An antibody Fv against histidinol-phosphate aminotransferase 2

The target is histidinol-phosphate aminotransferase 2 from Pseudomonadota, possibly a single domain of it: MQDTEYLEEGRRLNESGMLQLQEGFRELGLGWIPSKGNFICVDLGQVAAPVFQGLLREGVIVRPVANYGMPNHLRITIGLPAENSRFLEALAKVLARG

The starting antibody Fv: VH: QVQLVQSGAEVKKPGSSVKVSCKASGGTLYNHVVSWVRQAPGQGLEWMGWIIAIARTTNYAQKFQGRVIITADESSNTAYMELNSLKSEDTAVYYCAKSPPIEEILADPDAYVKGMIWGQGTMVTVSS VL: DIVLTQTPLSLPVSLGDQASISCRSSQSLVDDDGNTYLHWYLQKPGQSPKLLIYKVSNRASGVPDRFSGSGSGTDFTLKISRVEAEDLGVYFCSQTGEGFRLTFGAGTKLELK

Modelled complex:
């Protein structure tokens, strides 16, 4: 595989994964910080620490950003479609419990 | 080029309030960290707080908690710092400073200081 | 809270001298990512601060190579190998290791003898 072909495929996967996550957040009634990178910060509208722990129990690892003064946000790395779906399903489950 | 233009100098009496504006041109404030830093005459720089408007969060230095209110208006692309219950020791030049976009800083923390721009400063004099 | 202590507070020099300014932190500035977010600013009269050095030793864009930074942990130094007239002003060390907070030292005034 040529380096340019690999980079272009990575960009396409990232763009589609970003849209997948944004649609999932919209369906859950959540906001987010616009991004063009390989991650997106979701606004949970509540303190993220309990949600982070709930996701961890579901086998989903995300990144808190409370140390930046954003205690209601989580940093989500854009993954493959199945990984993004698994995250969104886990998120919906965790939010339903609280 | 992104520029920050602050409101003009003010003379205030003790016990009153001041609201300093910081308008950005050539770029938005909404998804950036906007900080306020003051400097009393002959003194050092003192961080007062910041706002991240898109995240709906503010953070204030403990010294100013309860007296300072930092806000932003997306439609006018302007941040504000209001300082209440003014005392003579609040006489200072007040600066706003704007970071690069939040997502850029989260990806590359070096960008925070490397890409920070400062307003020209606003002199606030508190005297009776 | 992290306190940054600068010495000296006033540094009289002649043009062409070497100058050295110290900054000491009340605690280690090494962040969880292994980086040290200690910076230096120069403020000239009537102007806003300008970034000079970031992350201990990296010169900001357009900063001459006569400026160098060093240090680790809690002890940091800014050196100017040959002071020029344009270097006069107040130097601040600063740290950003506490999220987006901007902590500053008290400043060191570099002035002519």
């Amino acid at each position: 595989m040529q380096d340019t072909e690999y980079l272009e495929e990575g960009r396409r996967l990232n763009e589609s994964g970003m849209l997948q996550l944004q649609e999932g957040f919209r369906e859950l009634g959540l906001g987010w910080i616009p991004s063009k990178g390989n991650f997106i910060c979701v606004d949970l509208g509540q303190v993220a620490a309990p949600v982070f722990q709930g996701l961890l129990r579901e086998g989903v690892i995300v990144r808190p950003v409370a140390n930046y003064g954003m205690p209601n946000h989580l940093r989500i790395t854009i993954g493959l479609p199945a990984e993004n779906s698994r995250f969104l399903e886990a998120l919906a489950k965790v939010l339903a419990r609280g | 080029q992104v520029q920050l233009v602050q409101s003009g100098a003010e003379v205030k009496k003790p016990g009153s309030s001041v609201k300093v504006s910081c308008k950005a041109s050539g770029g938005t404030l909404y998804n950036h960290v906007v900080s306020w830093v003051r400097q009393a005459p002959g003194q050092g720089l003192e961080w007062m707080g910041w706002i991240i408007a898109i995240a709906r969060t503010t953070n204030y230095a403990q010294k100013f908690q309860g007296r300072v209110i930092i806000t932003a208006d997306e439609s006018s692309n302007t941040a504000y710092m209001e300082l209440n219950s003014l005392k003579s020791e609040d006489t200072a030049v007040y600066y706003c400073a704007k970071s690069p976009p939040i997502e850029e800083i989260l990806a590359d923390p070096d960008a925070y200081v490397k890409g920070m721009i400062w307003g020209q400063g606003t002199m606030v004099t508190v005297s009776s | 809270d992290i306190v940054l202590t600068q010495t000296p507070l006033s540094l009289p020099v002649s043009l062409g001298d070497q100058a050295s300014i110290s900054c000491r932190s009340s605690q280690s500035l090494v962040d969880d990512d292994g980086n040290t977010y200690l910076h230096w600013y120069l403020q000239k009269p009537g102007q806003s601060p300008k970034l000079l050095i970031y992350k201990v030793s990296n010169r900001a864009s357009g900063v001459p190579d006569r400026f160098s930074g060093s240090g680790s942990g809690t002890d940091f130094t800014l050196k100017i190998s040959r002071v020029e007239a344009e270097d006069l002003g107040v130097y601040f060390c600063s740290q950003t290791g506490e999220g987006f907070r901007l902590t500053f030292g008290a400043g060191t005034k570099l002035e002519l003898k």

HC and LC mark the antibody's heavy and light chains, each numbered sequentially; unprefixed residues belong to the target. The site combines strand residues, including Ile33, Phe39, Asp43 and Arg75, with loops at Pro34–Ser35 and Val65–Met70. Initially, CDR-H2 lies against Ile33, Pro34, Gly69 and Met70, CDR-H3 reaches from Ser35 across Phe39 to Tyr68, and CDR-L3 also meets Tyr68.

All structures and binding effects here are computed estimates that only experiments could confirm. Each step modifies the best design so far, called the reference, and is compared with it.

1. HC p.Ala107Ile is paired with LC p.Gly99Thr. The CDR-H3 alanine rests on Phe39, while the CDR-L3 glycine only grazes Asn67 and Tyr68. The pair ranks higher and becomes the reference. HC Ile107 stays on Phe39, and HC Ile102 gains Ile33. LC Thr99 packs against Asn67 and Gly69 and forms a backbone-to-backbone hydrogen bond with Asn67. Threonine may steady the loop for that bond, though neither replacement is tested alone.

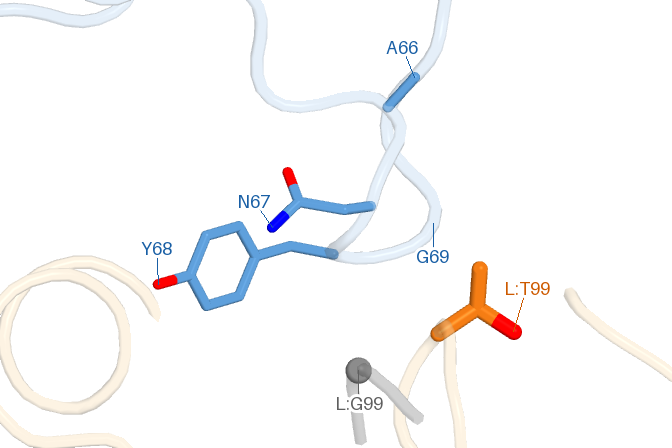
LC p.Gly99Thr beside target Ala66 to Gly69, with the old side chain gray, the new one orange and target residues blue. In every panel, a dashed line is a polar contact in that particular model; the text counts only contacts that most of the models share.

2. HC p.Trp50Arg and HC p.Leu106Thr replace a CDR-H2 tryptophan lying on Gly69 and a CDR-H3 leucine against Phe39 and Tyr68. This design ranks far lower. The pose changes: HC Arg50 has no stable partner, and HC Thr106 merely brushes Phe52 and Ile61–Pro64. Losing hydrophobic surface at either position could be responsible.

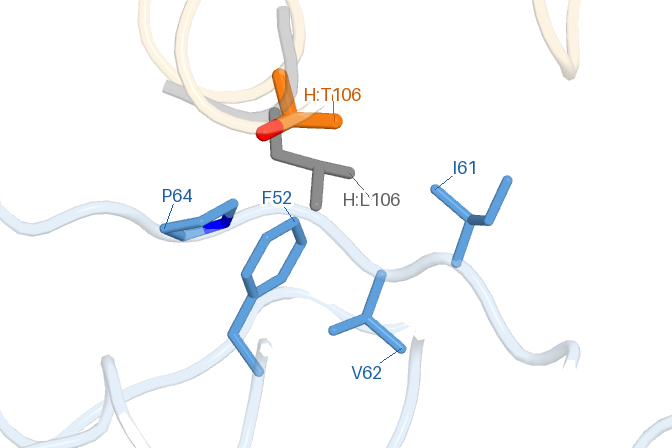
HC p.Leu106Thr near target Phe52, Ile61, Val62 and Pro64, with the old binder superposed on the new pose.

3. HC p.Ile54Phe alters the CDR-H2 residue that contacts Ile33. The replacement is predicted to impair binding severely, and no reliable pose emerges. Both side chains are hydrophobic, so the likely difficulty is fitting a broad, rigid ring where a branched aliphatic group sat.

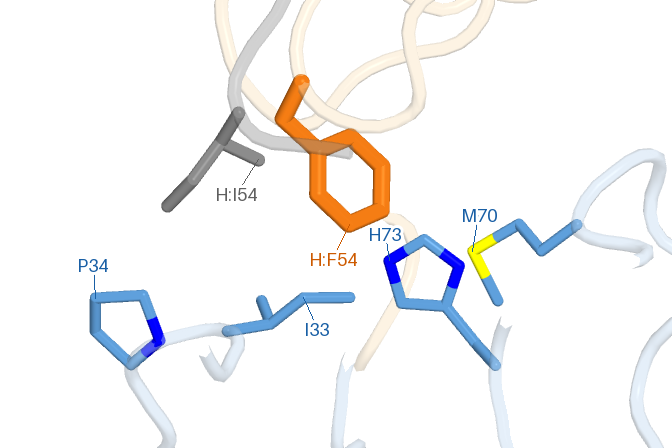
HC p.Ile54Phe with target Ile33, Pro34, Met70 and His73.

4. HC p.Leu106Phe comes with HC p.Ile107Ser. Both original residues touch Phe39, and the leucine also meets Tyr68. The variant falls far below the reference. HC Phe106 extends its contacts to Cys41, Val65 and Met70, while HC Ser107 scarcely reaches Phe39. HC Ile54 gains Pro34, and HC Glu103 hydrogen-bonds to Ser35 and the Lys36 backbone. These additions do not explain the drop; a strained ring or poorer coverage of Phe39 might.

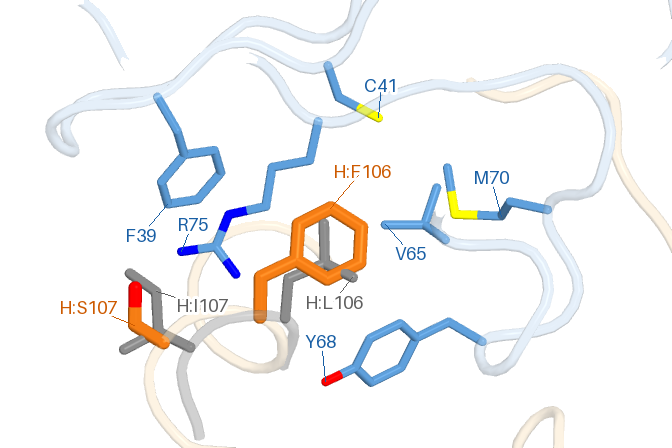
HC p.Leu106Phe and HC p.Ile107Ser with target Phe39, Cys41, Val65, Tyr68, Met70 and Arg75.

5. HC p.Arg56Gly accompanies LC p.Thr99Gly. The CDR-H2 arginine forms a salt bridge with Asp43, and the threonine holds Asn67 and Gly69. Together they rank much lower, and the model cannot place the antibody with confidence. Glycine cannot make the salt bridge and may loosen both loops, but the two effects are not separated.

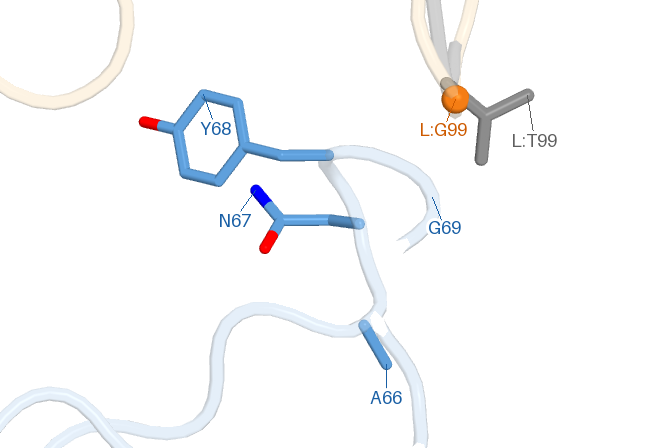
LC p.Thr99Gly beside target Ala66, Asn67, Tyr68 and Gly69.

6. HC p.Ile105Phe and LC p.Phe100Gly change two neighbours of Tyr68, which the CDR-H3 isoleucine grazes and the CDR-L3 phenylalanine packs against. The combination is predicted to impair binding greatly. With no dependable pose, the cause is uncertain: glycine may leave Tyr68 uncovered, or the added ring may crowd CDR-H3.

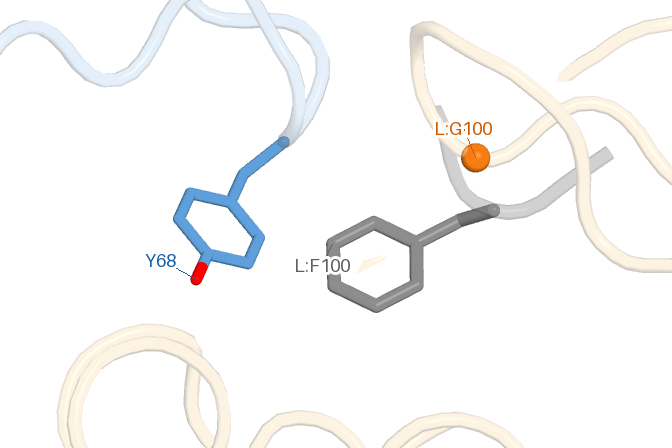
LC p.Phe100Gly beside target Tyr68.

7. HC p.Pro109Tyr replaces a CDR-H3 proline in marginal contact with Tyr68. It ranks far lower, and the antibody's placement becomes uncertain. So slight an original contact explains little, though the bulky ring may be hard to accommodate here.

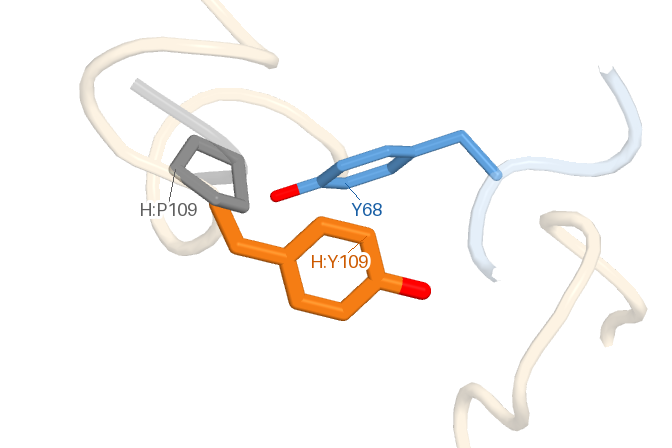
HC p.Pro109Tyr beside target Tyr68.

8. HC p.Leu106Tyr changes only the leucine against Phe39 and Tyr68. Predicted binding is much worse, with no convincing pose. Tyrosine brings both bulk and a hydroxyl to a largely hydrophobic patch. Together with step 4, this suggests that an aromatic ring suits the space poorly.

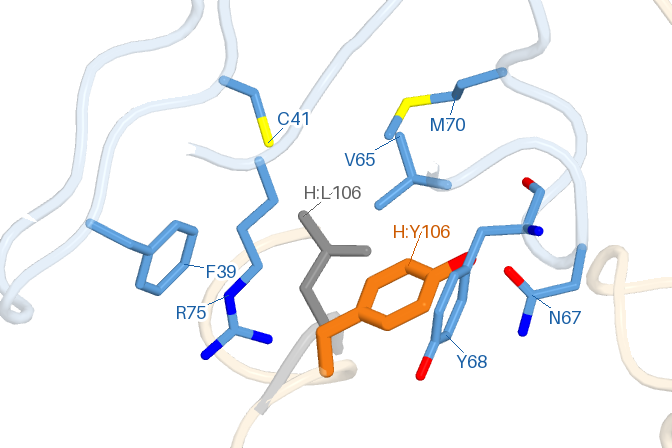
HC p.Leu106Tyr superposed on the earlier pose, with target Phe39, Cys41, Val65, Tyr68, Met70 and Arg75.

9. HC p.Arg56Gly is now combined with HC p.Leu106Ile, changing the partner of Asp43 and the residue against Phe39 and Tyr68. The design ranks far lower and lacks a reliable pose. Isoleucine branches closer to the backbone and may fit differently, but the missing salt bridge, shared with step 5, could be enough.

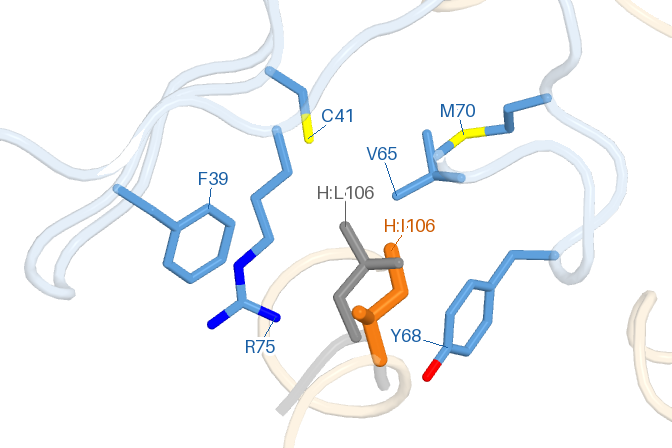
HC p.Leu106Ile superposed on the earlier pose, with target Phe39, Cys41, Val65, Tyr68, Met70 and Arg75.

10. HC p.Ala55Pro alters the small CDR-H2 residue resting on Met70. This is predicted to impair binding sharply, and no pose is well supported. Proline removes the backbone NH and restricts the chain, which could distort the loop that also carries HC Arg56.

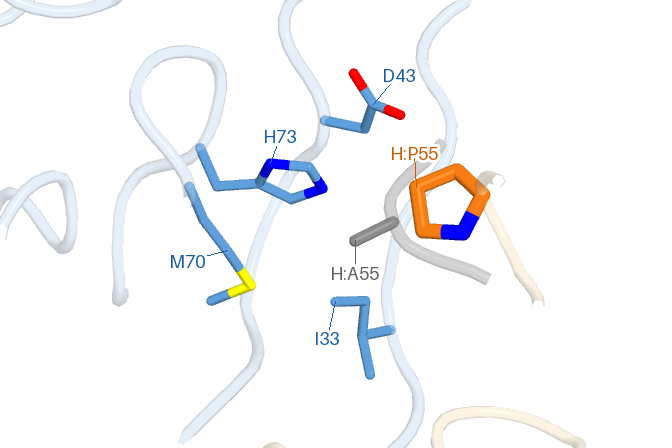
HC p.Ala55Pro superposed on the earlier pose, with target Ile33, Asp43, Met70 and His73.

11. HC p.Ala55Leu puts a longer side chain at the same Met70 contact. It ranks well below the reference, by a large margin, and gives no trustworthy pose. Leucine has none of proline's backbone restrictions, so the two results suggest room for little more than a methyl group.

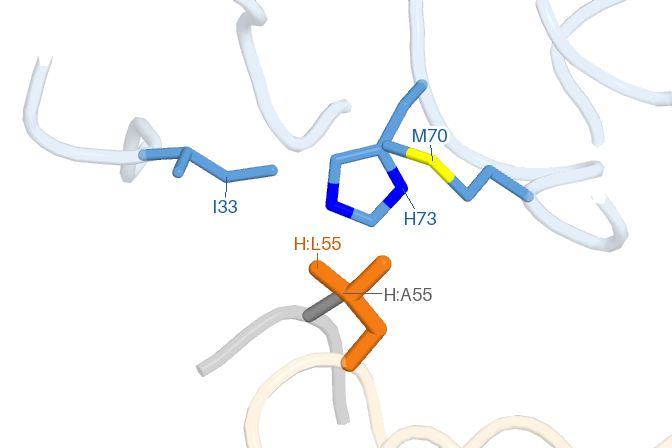
HC p.Ala55Leu with target Ile33, Met70 and His73.

12. HC p.Pro109Arg revisits the proline at the edge of Tyr68. The replacement is predicted to improve binding and enters the reference. HC Arg109 makes no persistent target contact, although LC Glu98 now packs on Asn67. The benefit may be indirect, with flexible arginine finding room that tyrosine could not, but the contacts do not settle it.

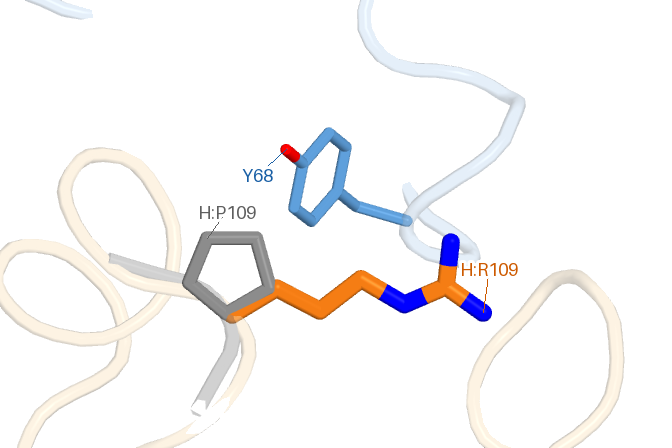
HC p.Pro109Arg beside target Tyr68.

13. HC p.Ile105Thr replaces the isoleucine that lightly touches Tyr68. The result ranks far lower. Threonine still grazes Tyr68, but the HC Leu106 backbone loses a hydrogen bond to Arg75, and LC Glu98 leaves Asn67. The isoleucine probably helps position its neighbours, a role the smaller, polar threonine fills poorly.

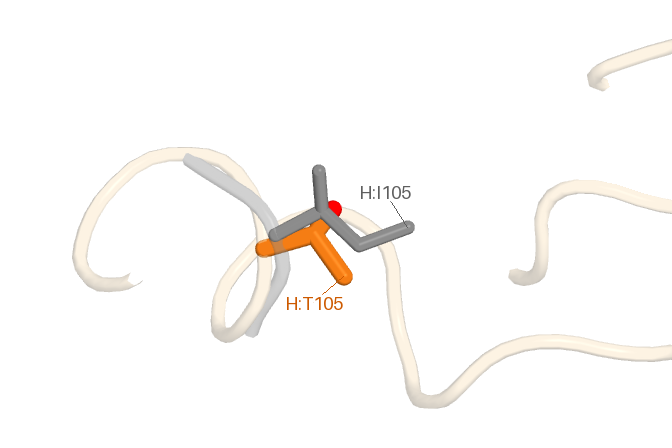
HC p.Ile105Thr, with no target residue close enough to be drawn.

14. HC p.Asn31Arg changes a CDR-H1 residue with no lasting target contact. The ranking is essentially unchanged, and the reference stays. Arginine just reaches Pro34, while the LC Glu98 contact with Asn67 disappears. This position seems too peripheral to contribute much.

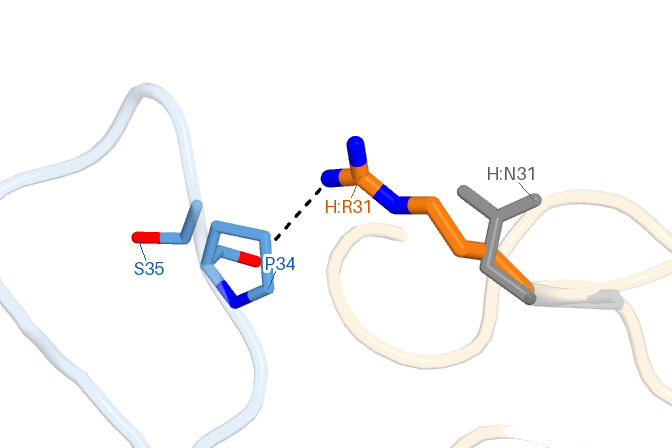
HC p.Asn31Arg near target Pro34 and Ser35.

15. LC p.Phe100Leu exchanges the ring against Tyr68 for an aliphatic side chain. It ranks higher and is carried forward. Leucine keeps the contact, HC Ile105 now packs properly on Tyr68, and HC Leu106 gains Val65, although LC Thr99 no longer packs on Asn67. A smaller hydrophobic group plausibly lets CDR-H3 settle closer while still covering the tyrosine.

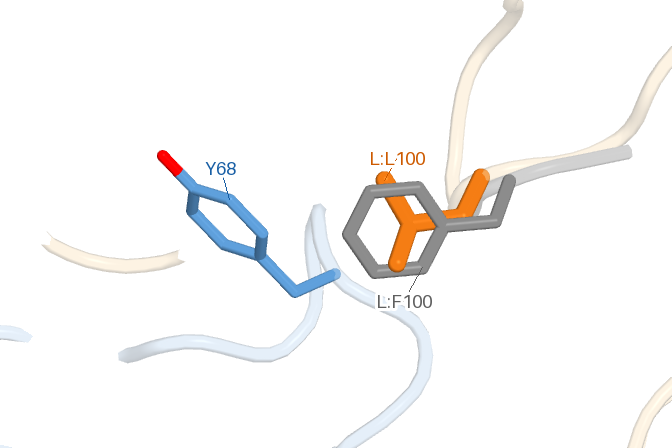
LC p.Phe100Leu beside target Tyr68.

16. HC p.Leu106Ser shortens a residue that now packs on Phe39, Val65 and Tyr68 and hydrogen-bonds through its backbone to Arg75. A large impairment of binding is predicted. Serine keeps that bond, still touches Tyr68 and adds a backbone hydrogen bond to it. However, it loses Phe39 and Val65, and HC Ile52 loses Met70. Hydrogen bonding apparently cannot substitute for filling this hydrophobic patch.

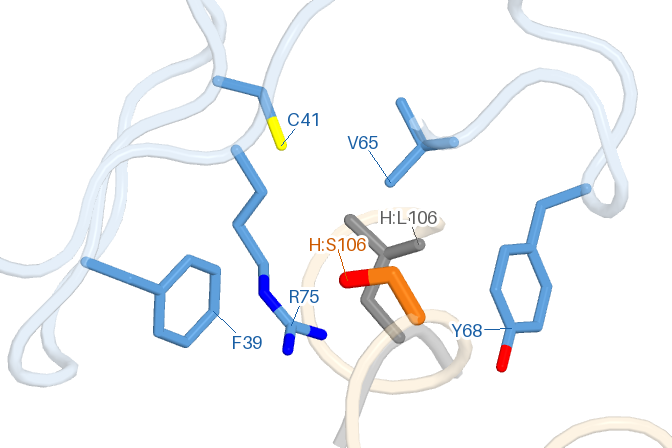
HC p.Leu106Ser with target Phe39, Cys41, Val65, Tyr68 and Arg75.

17. HC p.Glu103Ser is paired with HC p.Ile107Ala, which restores the starting alanine. The glutamate lies against Ser35 and the isoleucine against Phe39. The design ranks higher, and both replacements join the reference. The smaller residues keep those contacts, and LC Thr99 packs on Asn67 again. Less bulk or the loss of a charge may ease the fit; either way, Phe39 does not appear to need the isoleucine.

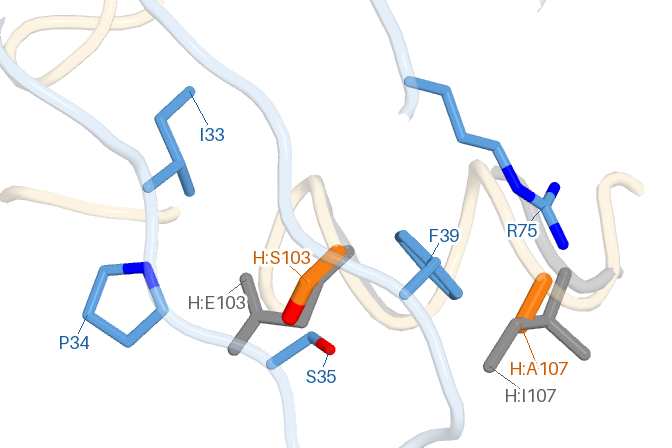
HC p.Glu103Ser and HC p.Ile107Ala with target Ile33, Pro34, Ser35, Phe39 and Arg75.

18. HC p.Ser103Thr and LC p.Thr99Met change the residues against Ser35 and against Asn67 and Gly69, respectively. They rank about level with the reference and are not adopted. HC Thr103 adds contacts with Ile33 and Phe39. LC Met99 stops packing on Asn67 but keeps Gly69 and the backbone hydrogen bond, which needs no particular side chain. Both positions may be tolerant, or a gain may offset a loss.

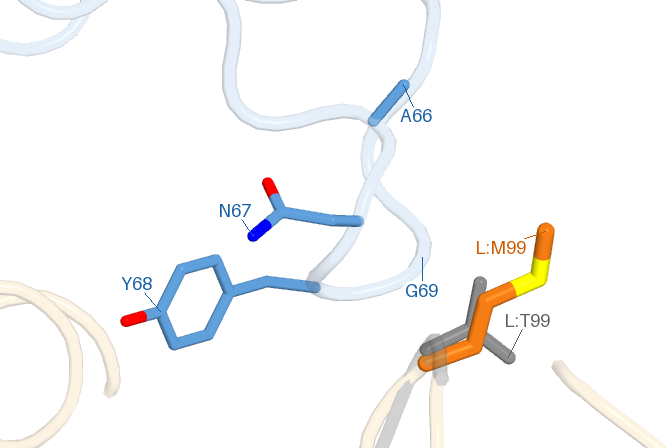
LC p.Thr99Met beside target Ala66, Asn67, Tyr68 and Gly69.

The best design overall comes from step 17. It ranks far higher than the start, has a confidently predicted interface, and carries HC p.Glu103Ser, HC p.Pro109Arg, LC p.Gly99Thr and LC p.Phe100Leu.

Its sequence: VH: QVQLVQSGAEVKKPGSSVKVSCKASGGTLYNHVVSWVRQAPGQGLEWMGWIIAIARTTNYAQKFQGRVIITADESSNTAYMELNSLKSEDTAVYYCAKSPPISEILADRDAYVKGMIWGQGTMVTVSS VL: DIVLTQTPLSLPVSLGDQASISCRSSQSLVDDDGNTYLHWYLQKPGQSPKLLIYKVSNRASGVPDRFSGSGSGTDFTLKISRVEAEDLGVYFCSQTGETLRLTFGAGTKLELK

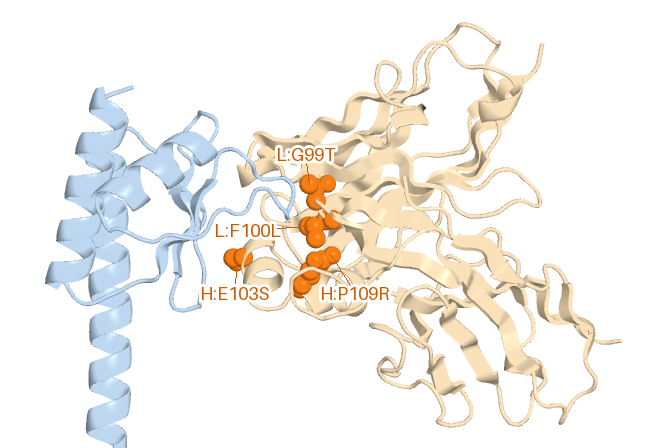
The final complex, with the target pale blue, the binder pale orange and side chains that differ from the start as orange spheres.

Against this target, the predictions favor closely fitted aliphatic side chains. HC 106 prefers leucine, covering Phe39, Val65 and Tyr68 while its backbone bonds to Arg75; tyrosine and serine each fare much worse. Tyr68 is best surrounded by HC Ile105, LC Leu100 and HC Arg109, which packs against it in the final model. Alanine suffices at HC 107 against Phe39, and a small polar residue suits HC 103 at Ser35.

Ile33 and Met70 are covered by HC Ile52, Ile54, Ala55 and Ile102, with the branched shape at HC 54 and the small size at HC 55 worth preserving. The models also favor keeping the HC Arg56 salt bridge to Asp43 and HC Trp50 on Gly69, although neither is changed alone. The target's loop backbone offers further anchors, with hydrogen bonds from HC Thr57 to Gly69 and from LC Thr99 to Asn67.

The predictions argue against aromatic rings at HC 54, 106 and 109, small polar residues at HC 105 and 106, and proline or leucine at HC 55. Extra contacts alone do not ensure a higher ranking, and the favored designs keep the hydrophobic patch filled without apparent crowding.